User: I have two sequences and want to understand what makes a binder better against this target.
Target, asparaginyl-tRNA synthetase 1 from Bilateria, possibly only one domain of it: MSSEVIRGTAEMVLELYVSDREGNDATGDGTKEKPFKTGLKALMTVGKEPFPTIYVDSQKENERWDVISKSQMKNIKKMWHREQMKNDSREKKEAEDNLRREKNLEEAKKIIIKNDPSLPEPACERI
Starting antibody design, heavy and light variable domains: VH: QVQLKESGPGLVAPSQSLSITCTVSGFSLTDYYIHWVRQPPGKGLEWLGIIYFVNLVAYDSALMSRLSISKDNSKSQVFLKMNSLQSTDTAMYYCASTGPNSFHYLGYWGQGTLVTVSA VL: DVLMTQTPLSLPVSLGDQASISCRSSQILQDSFGYIYLEWYLQKPGQSPKLLIYKVSRRASGVPDRFSGSGSGTDFTLKISGVEAEDLGVYYCFQSLYLPYTFGGGTQLEIK

Backbone model:
Amino acid sequence: MSSEVIRGTAEMVLELYVSDREGNDATGDGTKEKPFKTGLKALMTVGKEPFPTIYVDSQKENERWDVISKSQMKNIKKMWHREQMKNDSREKKEAEDNLRREKNLEEAKKIIIKNDPSLPEPACERI
Amino acid sequence: QVQLKESGPGLVAPSQSLSITCTVSGFSLTDYYIHWVRQPPGKGLEWLGIIYFVNLVAYDSALMSRLSISKDNSKSQVFLKMNSLQSTDTAMYYCASTGPNSFHYLGYWGQGTLVTVSA
Amino acid sequence: DVLMTQTPLSLPVSLGDQASISCRSSQILQDSFGYIYLEWYLQKPGQSPKLLIYKVSRRASGVPDRFSGSGSGTDFTLKISGVEAEDLGVYYCFQSLYLPYTFGGGTQLEIK
Repeated sequence: MSSEVIRGTAEMVLELYVSDREGNDATGDGTKEKPFKTGLKALMTVGKEPFPTIYVDSQKENERWDVISKSQMKNIKKMWHREQMKNDSREKKEAEDNLRREKNLEEAKKIIIKNDPSLPEPACERI
Repeated sequence: QVQLKESGPGLVAPSQSLSITCTVSGFSLTDYYIHWVRQPPGKGLEWLGIIYFVNLVAYDSALMSRLSISKDNSKSQVFLKMNSLQSTDTAMYYCASTGPNSFHYLGYWGQGTLVTVSA
Repeated sequence: DVLMTQTPLSLPVSLGDQASISCRSSQILQDSFGYIYLEWYLQKPGQSPKLLIYKVSRRASGVPDRFSGSGSGTDFTLKISGVEAEDLGVYYCFQSLYLPYTFGGGTQLEIK
């Protein structure tokens, strides 16, 4: 099994630690000492591909950490992608709202210009 | 109101070290990424590196032997340090941040600080 | 490193004209979920860069609708309909998928 190929020459974030039993998403930093609680928080912290190696609680009695399984990684990537789709929807709505505000402001300026008594009465008979 | 401001030494002699502080306001460094970008006079923009919400970094590999990025969340400061300066390191240095919930673009930029490397 | 090639290097226009700036990347800028990490920045004389467009075609807050972005694969275009004096400066494309992130060489938009 191979990871997604990283293109470029920059150094990448190496590893993040997630523990359901000992982690905390509000106070954790993704280290062994202060793990995140959820895989989603780990992926949200990186913010985009390529994602670093994720370690999770081991199911083995004599090991503390295991690399996240393929199926667990797939599940948290799906949750991450769902969050990106929510963000995309919010950004699109904000852009539409801003365009509407700009149009409303332009209409308000037209009303002010027409009502200014210092302007000549319509010298242009055609609007 | 999101603001970033770079503060640097201005003039530095060759072979010495550069240290620049980016001071941010209007947001918490635990919620935003900070990038460093430089621009030699009359030339284009060059990305240098990034520091994440947590204390993790990525650098341009050509510079990583001389470059370090760190931060102090409680002081709202991000630090760029570069060793072994040469005249080719003369540039305007910028810090820039992403917005909340968007990790993909440089929405907020500082005004830049000019660093000149000259004897 | 991903090479970002902008054309033209200099673009003289008259106010009111349409301007078109090309950016070509040496690699496809799309991730496994279909997100494309191509942005456009404007640097006006004496100012810091400002974000114009992200995700190929999305305008940043406060950017007029005369700016539009398009493209896919390795070929991207920024168009400015009805150029105004405030639009003058240097335009940079930027990819933020592959480390190190890289800017194009810039396109100077200037008055004829």
Where does the antibody sit?

Expert: Residues here are numbered sequentially along each chain. The heavy chain mainly covers the target's Thr9 to Val13 loop and Met44 to Val46. The light chain mainly covers target Lys48 and Glu49, plus a helix carrying Lys77, Trp80, His81, Gln84, Asp88 and Glu91. The structures and the binding effects are all computed, not measured, and may be wrong.

User: The starting design is the incumbent, then. Take heavy Val54 to Leu, heavy Leu56 to Glu, heavy Phe103 to Ile and light Ser32 to Pro together. Val54 packs against target Asp29, Phe36 and Thr45; Leu56 grazes Val13 and Leu16; Phe103 has no steady contact; Ser32 hydrogen-bonds Glu49. Could you give me your best estimate of whether this strengthens, weakens or preserves binding?

Expert: Weakens, by this estimate, and by a wide margin. The incumbent stays. The model finds no reliable placement, so there are no new contacts to read. One plausible factor is Glu56, which brings charge towards nonpolar Val13 and Leu16.

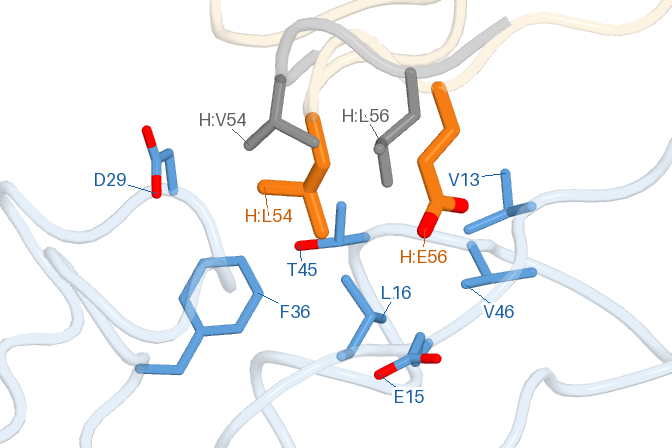
Heavy Val54 to Leu and Leu56 to Glu, laid onto the earlier design's pose, with the old side chains gray, the new ones orange and target residues including Val13, Leu16, Phe36 and Thr45 blue. Only one of the repeated predictions is pictured each time, with dashes for its possible hydrogen bonds; only those that persist from model to model count as bonds in the text.

User: Next, heavy Tyr52 to Leu, heavy Ser102 to Asp, light Phe33 to Ile and light Tyr101 to Asp. Tyr52 packs on target Val13 and Val46, Ser102 grazes Glu91, Phe33 packs on Glu49, Lys77, Trp80 and His81, and Tyr101 packs on and hydrogen-bonds Lys48. How would you characterise the predicted impact on the bound state?

Expert: The bound state is predicted to be strongly destabilised, so the incumbent stays. Again the binding pose is too uncertain to assign contacts. Isoleucine lacks the aromatic ring that Phe33 places near Trp80, which may contribute, but the four substitutions can't be separated.

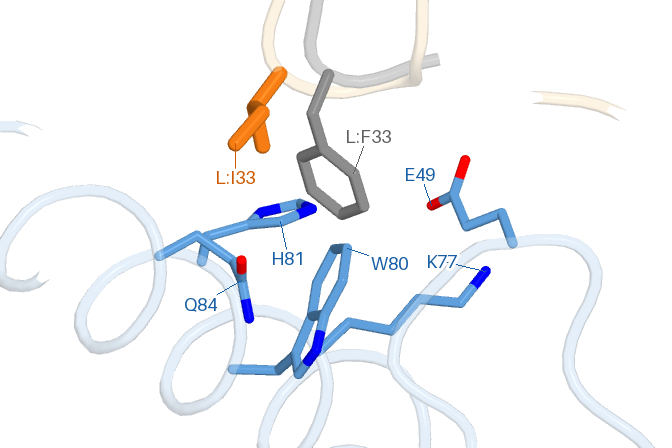
Light Phe33 to Ile beside target Glu49, Lys77, Trp80, His81 and Gln84.

User: Is the design with heavy Tyr52 to Arg, light Gln27 to Lys and light Leu99 to Phe predicted to bind more tightly than the incumbent? Tyr52 has the packing just described, Gln27 touches nothing steadily, and Leu99 brushes target Thr9 to Met12.

Expert: No, about as tightly, by prediction; the incumbent stays. The pose shifts. Arg52 hydrogen-bonds the backbone of target Val46, Phe99 packs on Ala10, and Lys27 still has no steady contact. The new polar contact may offset the lost tyrosine packing.

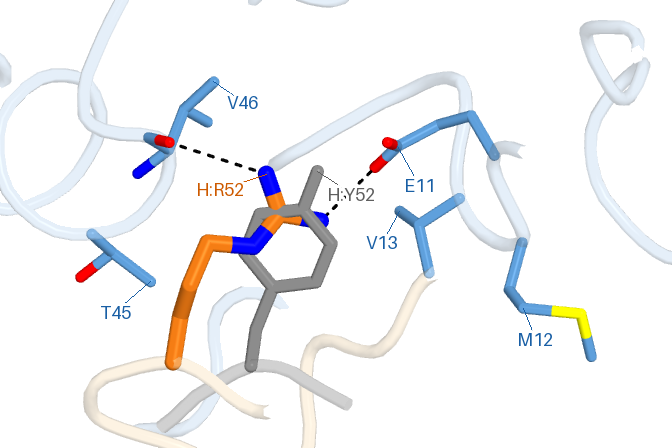
Heavy Tyr52 to Arg near target Glu11, Met12, Val13, Thr45 and Val46.

User: Now a single substitution, light Ser96 to Asp. Ser96 hydrogen-bonds target Lys48 through both backbone and side chain. Does it leave predicted binding better or worse?

Expert: Neither; predicted binding looks about equal, and the incumbent stays. Asp96 keeps the backbone hydrogen bond and adds a salt bridge to Lys48, but light Tyr101 loses its hydrogen bond to the same lysine. That exchange may explain the level result.

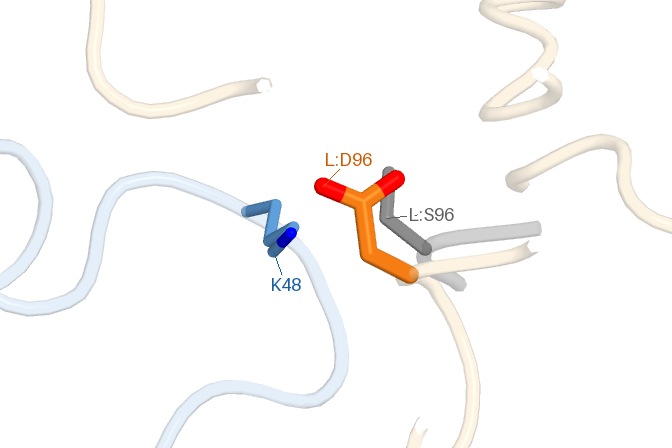
Light Ser96 to Asp facing target Lys48.

User: Try Ser96 to Asp again, with heavy Gly99 to Asn, heavy Asn101 to Tyr and light Ile36 to Thr. Asn101 makes a backbone hydrogen bond to target Asn87; Gly99 and Ile36 have no steady contact. Favourable or unfavourable?

Expert: Favourable, by prediction, and this design becomes the incumbent. Tyr101 now packs on target Met44, and light Tyr35 gains packing and a hydrogen bond at Asp88. Asp96 repeats its earlier exchange at Lys48. Since Asp96 alone looked neutral, the gain probably needs the other substitutions; Tyr101's larger aromatic surface is a candidate, not a proven cause.

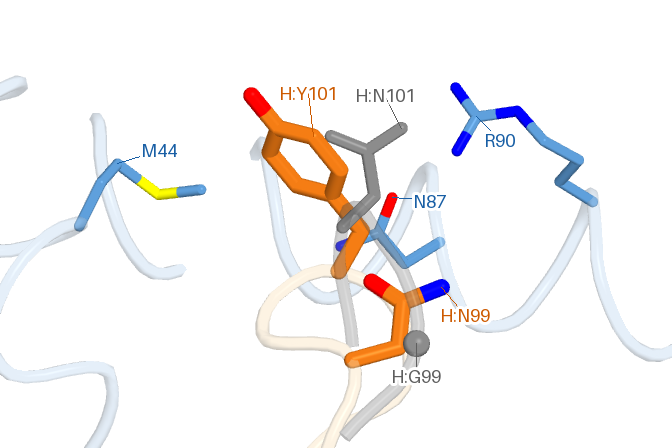
Heavy Gly99 to Asn and Asn101 to Tyr near target Met44, Asn87 and Arg90.

User: Sorry for my English, but after heavy Tyr59 to Gln, light Asp31 to Gln and light Tyr37 to Asp, is the predicted binding going down? Tyr59 grazes target Thr9, Asp31 sits near like-charged Glu49, and Tyr37 packs on Lys48.

Expert: Yes, it is predicted to go down, and the incumbent stays. The pose shifts. Gln31 packs on Glu49 and Asp37 forms a salt bridge with Lys48, but Gln59 has no steady contact. Light Phe33 also loses its packing on Trp80, and heavy Phe53 its packing on Phe36. Lost aromatic packing may outweigh the added charge pairing.

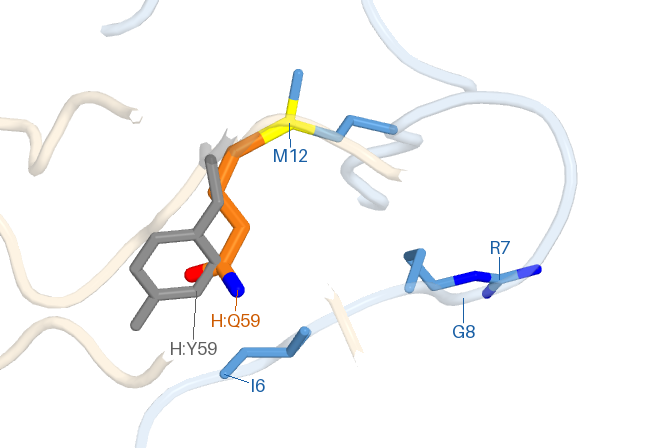
Heavy Tyr59 to Gln near target Ile6, Arg7, Gly8 and Met12.

User: What about heavy Phe53 to Tyr, heavy Ala58 to Gly, light Ser32 to Pro and light Leu99 to Arg? Phe53 packs on target Phe36 and Thr45, Ala58 grazes Met12, Ser32 hydrogen-bonds Glu49, and Leu99 packs on Ala10. By your estimate, does this strengthen, weaken or preserve binding?

Expert: Weakens, by this estimate, and greatly; the incumbent stays. No dependable pose emerges, so the contacts can't settle the cause. Proline lacks serine's hydroxyl, so a lost hydrogen bond to Glu49 is one possible reason.

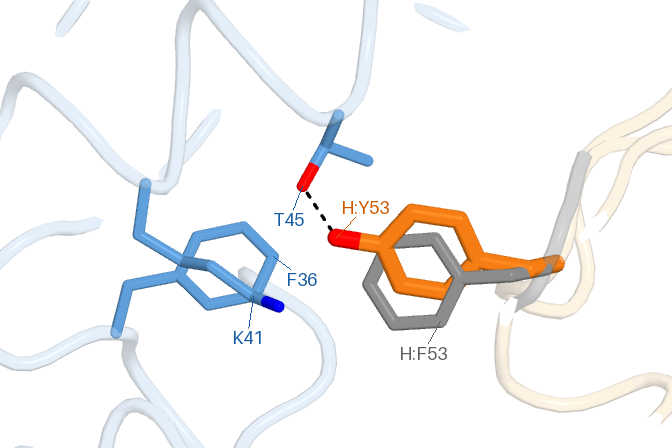
Heavy Phe53 to Tyr near target Phe36, Lys41 and Thr45.

User: And the predicted impact on the bound state of heavy Tyr59 to Asn, light Tyr37 to Glu and light Arg58 to Asn? Tyr59 grazes target Thr9, Tyr37 packs on Lys48, and Arg58 forms a salt bridge with Asp88.

Expert: A strongly destabilised bound state is predicted; the incumbent stays. The pose shifts, Asn59 only grazes Arg7 to Thr9, and Glu37 has no steady contact. Asn58 hydrogen-bonds target Lys92 instead. Losing Arg58's positive charge opposite Asp88 may contribute.

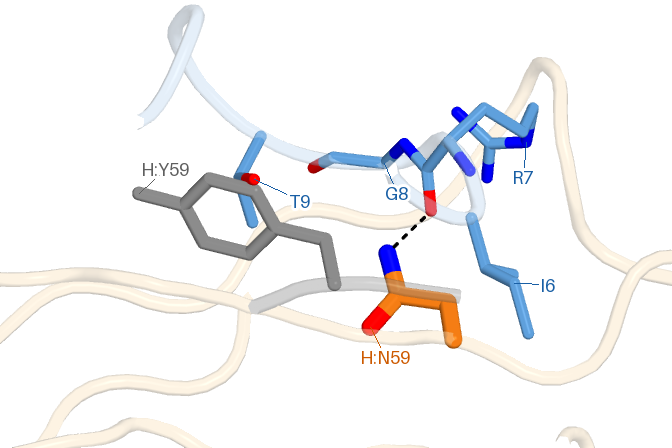
Heavy Tyr59 to Asn near target Ile6, Arg7, Gly8 and Thr9.

User: Is the design with heavy Tyr33 to Asn, heavy Ser102 to Thr and light Tyr101 to Asp predicted to bind more tightly than the incumbent? Tyr33 hydrogen-bonds the backbone of target Thr45, Ser102 hydrogen-bonds Glu91, and Tyr101 grazes Lys48.

Expert: No, less tightly, by prediction; the incumbent stays. Asn33 and Thr102 make only glancing contacts, Asp101 makes none that lasts, and light Asp96 loses its salt bridge to Lys48. Asparagine is shorter than tyrosine, which may explain the lost hydrogen bond at Thr45.

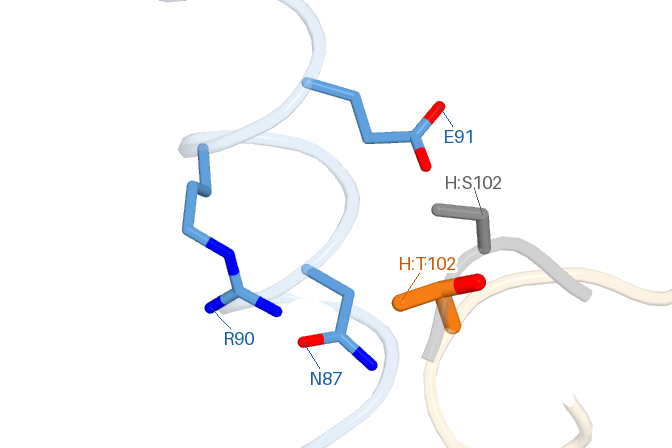
Heavy Ser102 to Thr near target Asn87, Arg90 and Glu91.

User: Does combining heavy Val57 to Ala, heavy Thr98 to Ser and heavy Phe103 to Gly leave predicted binding better or worse? Val57 grazes target Met12, Thr98 touches nothing steadily, and Phe103 packs on Asp88.

Expert: Better, by prediction, and this is the new incumbent. The pose shifts: Ala57 and Ser98 have no steady contact, and Gly103 only brushes Asn87 and Glu91. Heavy Tyr33 gains packing on Val46 and heavy Tyr52 on Thr45. Removing the bulky Phe103 may permit that resettling, but the three substitutions aren't separated.

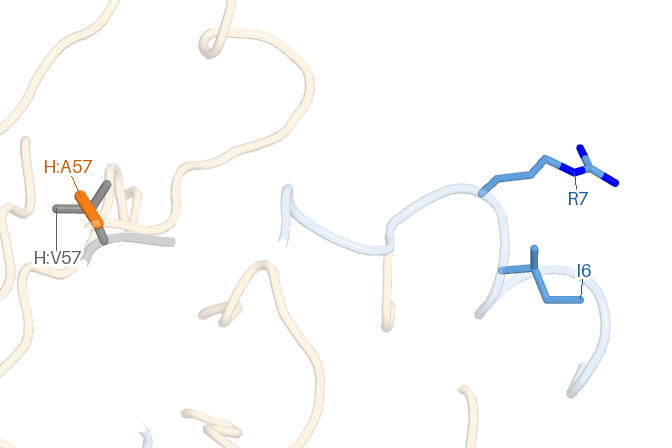
Heavy Val57 to Ala near target Ile6 and Arg7.

User: Is light Leu97 to Met, by itself, favourable or unfavourable? Leu97 barely reaches target Lys48 and Glu49.

Expert: Favourable, by prediction, and it becomes the incumbent. Met97 makes a backbone hydrogen bond to Lys48, light Lys55 gains a salt bridge to Asp88, and heavy Met64 packs on Met12. Light Phe33 loses its packing on Glu49. The predicted gain belongs to this substitution, though why methionine prompts these changes isn't clear from the contacts.

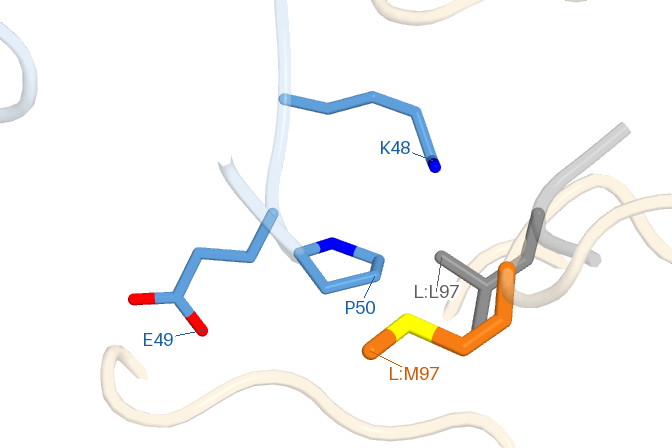
Light Leu97 to Met near target Lys48, Glu49 and Pro50.

User: After heavy Tyr101 to Gln, light Arg58 to His and light Met97 to Trp, is the predicted binding going down? Tyr101 packs on target Met44 and Asn87 and makes a backbone hydrogen bond to Asn87; Arg58 has its salt bridge to Asp88; Met97 has its backbone hydrogen bond to Lys48.

Expert: Yes, it is predicted to go down; the incumbent stays. The pose shifts. Gln101 keeps its contacts with Met44 and the backbone hydrogen bond, but no longer packs on Asn87. His58 has no steady contact, while Trp97 packs on Glu49 without the hydrogen bond to Lys48. The lost charge pairing at Asp88 is a likely contributor.

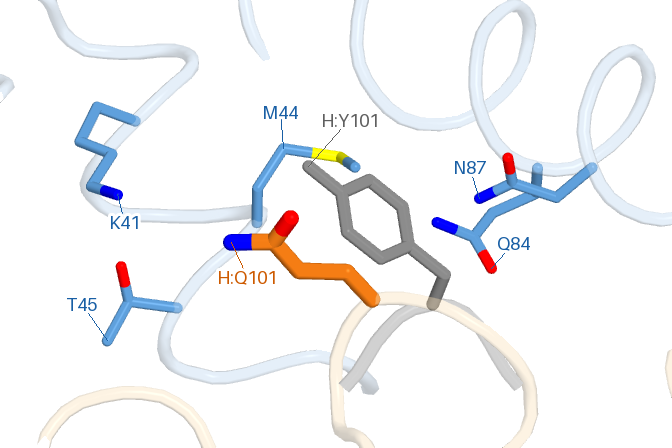
Heavy Tyr101 to Gln near target Lys41, Met44, Thr45, Gln84 and Asn87.

User: Your best estimate for heavy Tyr52 to Leu, heavy Tyr105 to Leu and light Asp31 to Pro? Tyr52 packs on target Val13 and Val46, Tyr105 grazes Glu91, and Asp31 packs on Glu49 despite the like charge.

Expert: Weakens, by this estimate, by a wide margin; the incumbent stays. The predicted pose is too unsettled to show replacement contacts. Leucine has neither tyrosine's ring nor a polar group, which may matter at position 52.

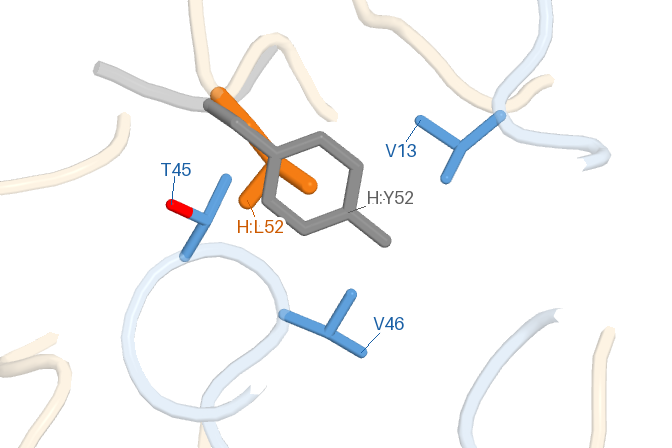
Heavy Tyr52 to Leu, laid onto the earlier design's pose, near target Val13, Thr45 and Val46.

User: How are heavy Leu56 to Trp, heavy Tyr59 to Val, heavy Pro100 to Tyr and light Asp31 to His predicted to affect the bound state? Leu56 packs on target Glu11 and Val13, Tyr59 on Met12 and Asp31 on Glu49; Pro100 grazes Met44 and Gly47.

Expert: It is predicted to be strongly destabilised, and the incumbent stays. The pose shifts. Trp56 packs on Arg7, Leu14 and Leu16, and Tyr100 on Met44, but Val59 loses steady contact and His31 only grazes Glu49 and Trp80. Valine's smaller side chain may cost the Met12 packing; the contacts don't fully explain so large a drop.

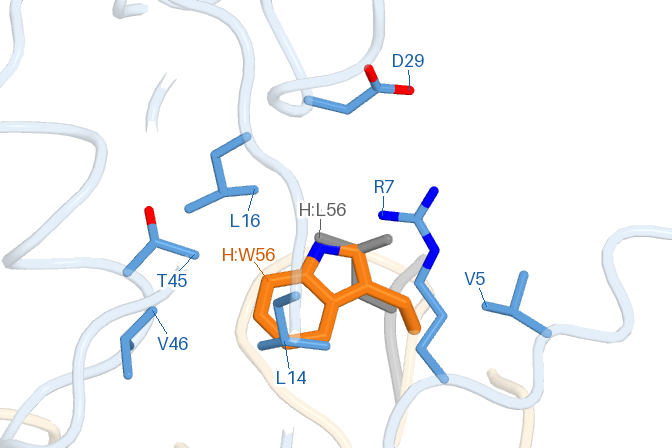
Heavy Leu56 to Trp near target Arg7, Leu14, Leu16, Asp29 and Val46.

User: Which design stands at the end?

Expert: The one completed by light Leu97 to Met, predicted to bind far better than the start, with moderate confidence in its interface.
Final design: VH: QVQLKESGPGLVAPSQSLSITCTVSGFSLTDYYIHWVRQPPGKGLEWLGIIYFVNLAAYDSALMSRLSISKDNSKSQVFLKMNSLQSTDTAMYYCASSNPYSGHYLGYWGQGTLVTVSA VL: DVLMTQTPLSLPVSLGDQASISCRSSQILQDSFGYTYLEWYLQKPGQSPKLLIYKVSRRASGVPDRFSGSGSGTDFTLKISGVEAEDLGVYYCFQDMYLPYTFGGGTQLEIK

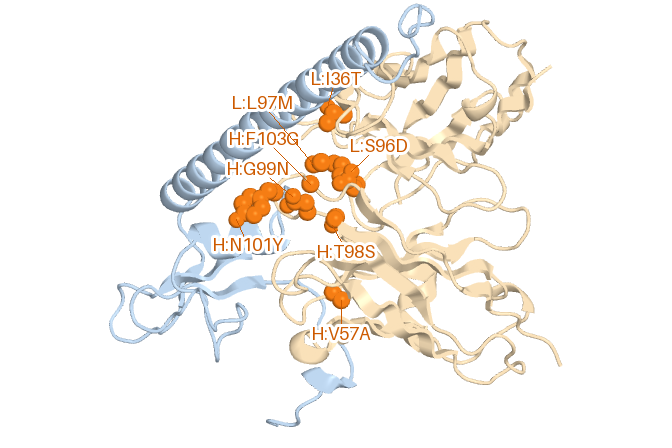
The whole final complex, with the target pale blue, the binder pale orange and the side chains that differ from the start shown as orange spheres.

User: So what does this target want from a binder?

Expert: The predictions favor aromatic side chains at heavy Tyr33, Tyr52 and Tyr59, facing Thr45, Val13 with Val46, and Met12. Arginine at 52 looked neutral in company, whereas leucine appeared only in designs predicted to be much weaker. Heavy Tyr101 suits Met44 and Asn87, and light Phe33 suits the surface around Trp80 and His81.

Near target Asp88, they favor positive charge from light Lys55 and Arg58. Near Lys48, light Asp96 is tolerated and Met97 is predicted to help; tryptophan at 97 appeared only in a combination predicted to be weaker. Light Ser32 is best kept for its hydrogen bonds to Glu49, and light Asp31 is best left alone despite its like charge, since every combination replacing it fared worse in the predictions.

Avoid proline at light 32, loss of the positive charge at light 58, and small or polar replacements for heavy Tyr59. Those warnings come from combined substitutions, so they remain cautions; only light Ser96 to Asp and Leu97 to Met were judged alone.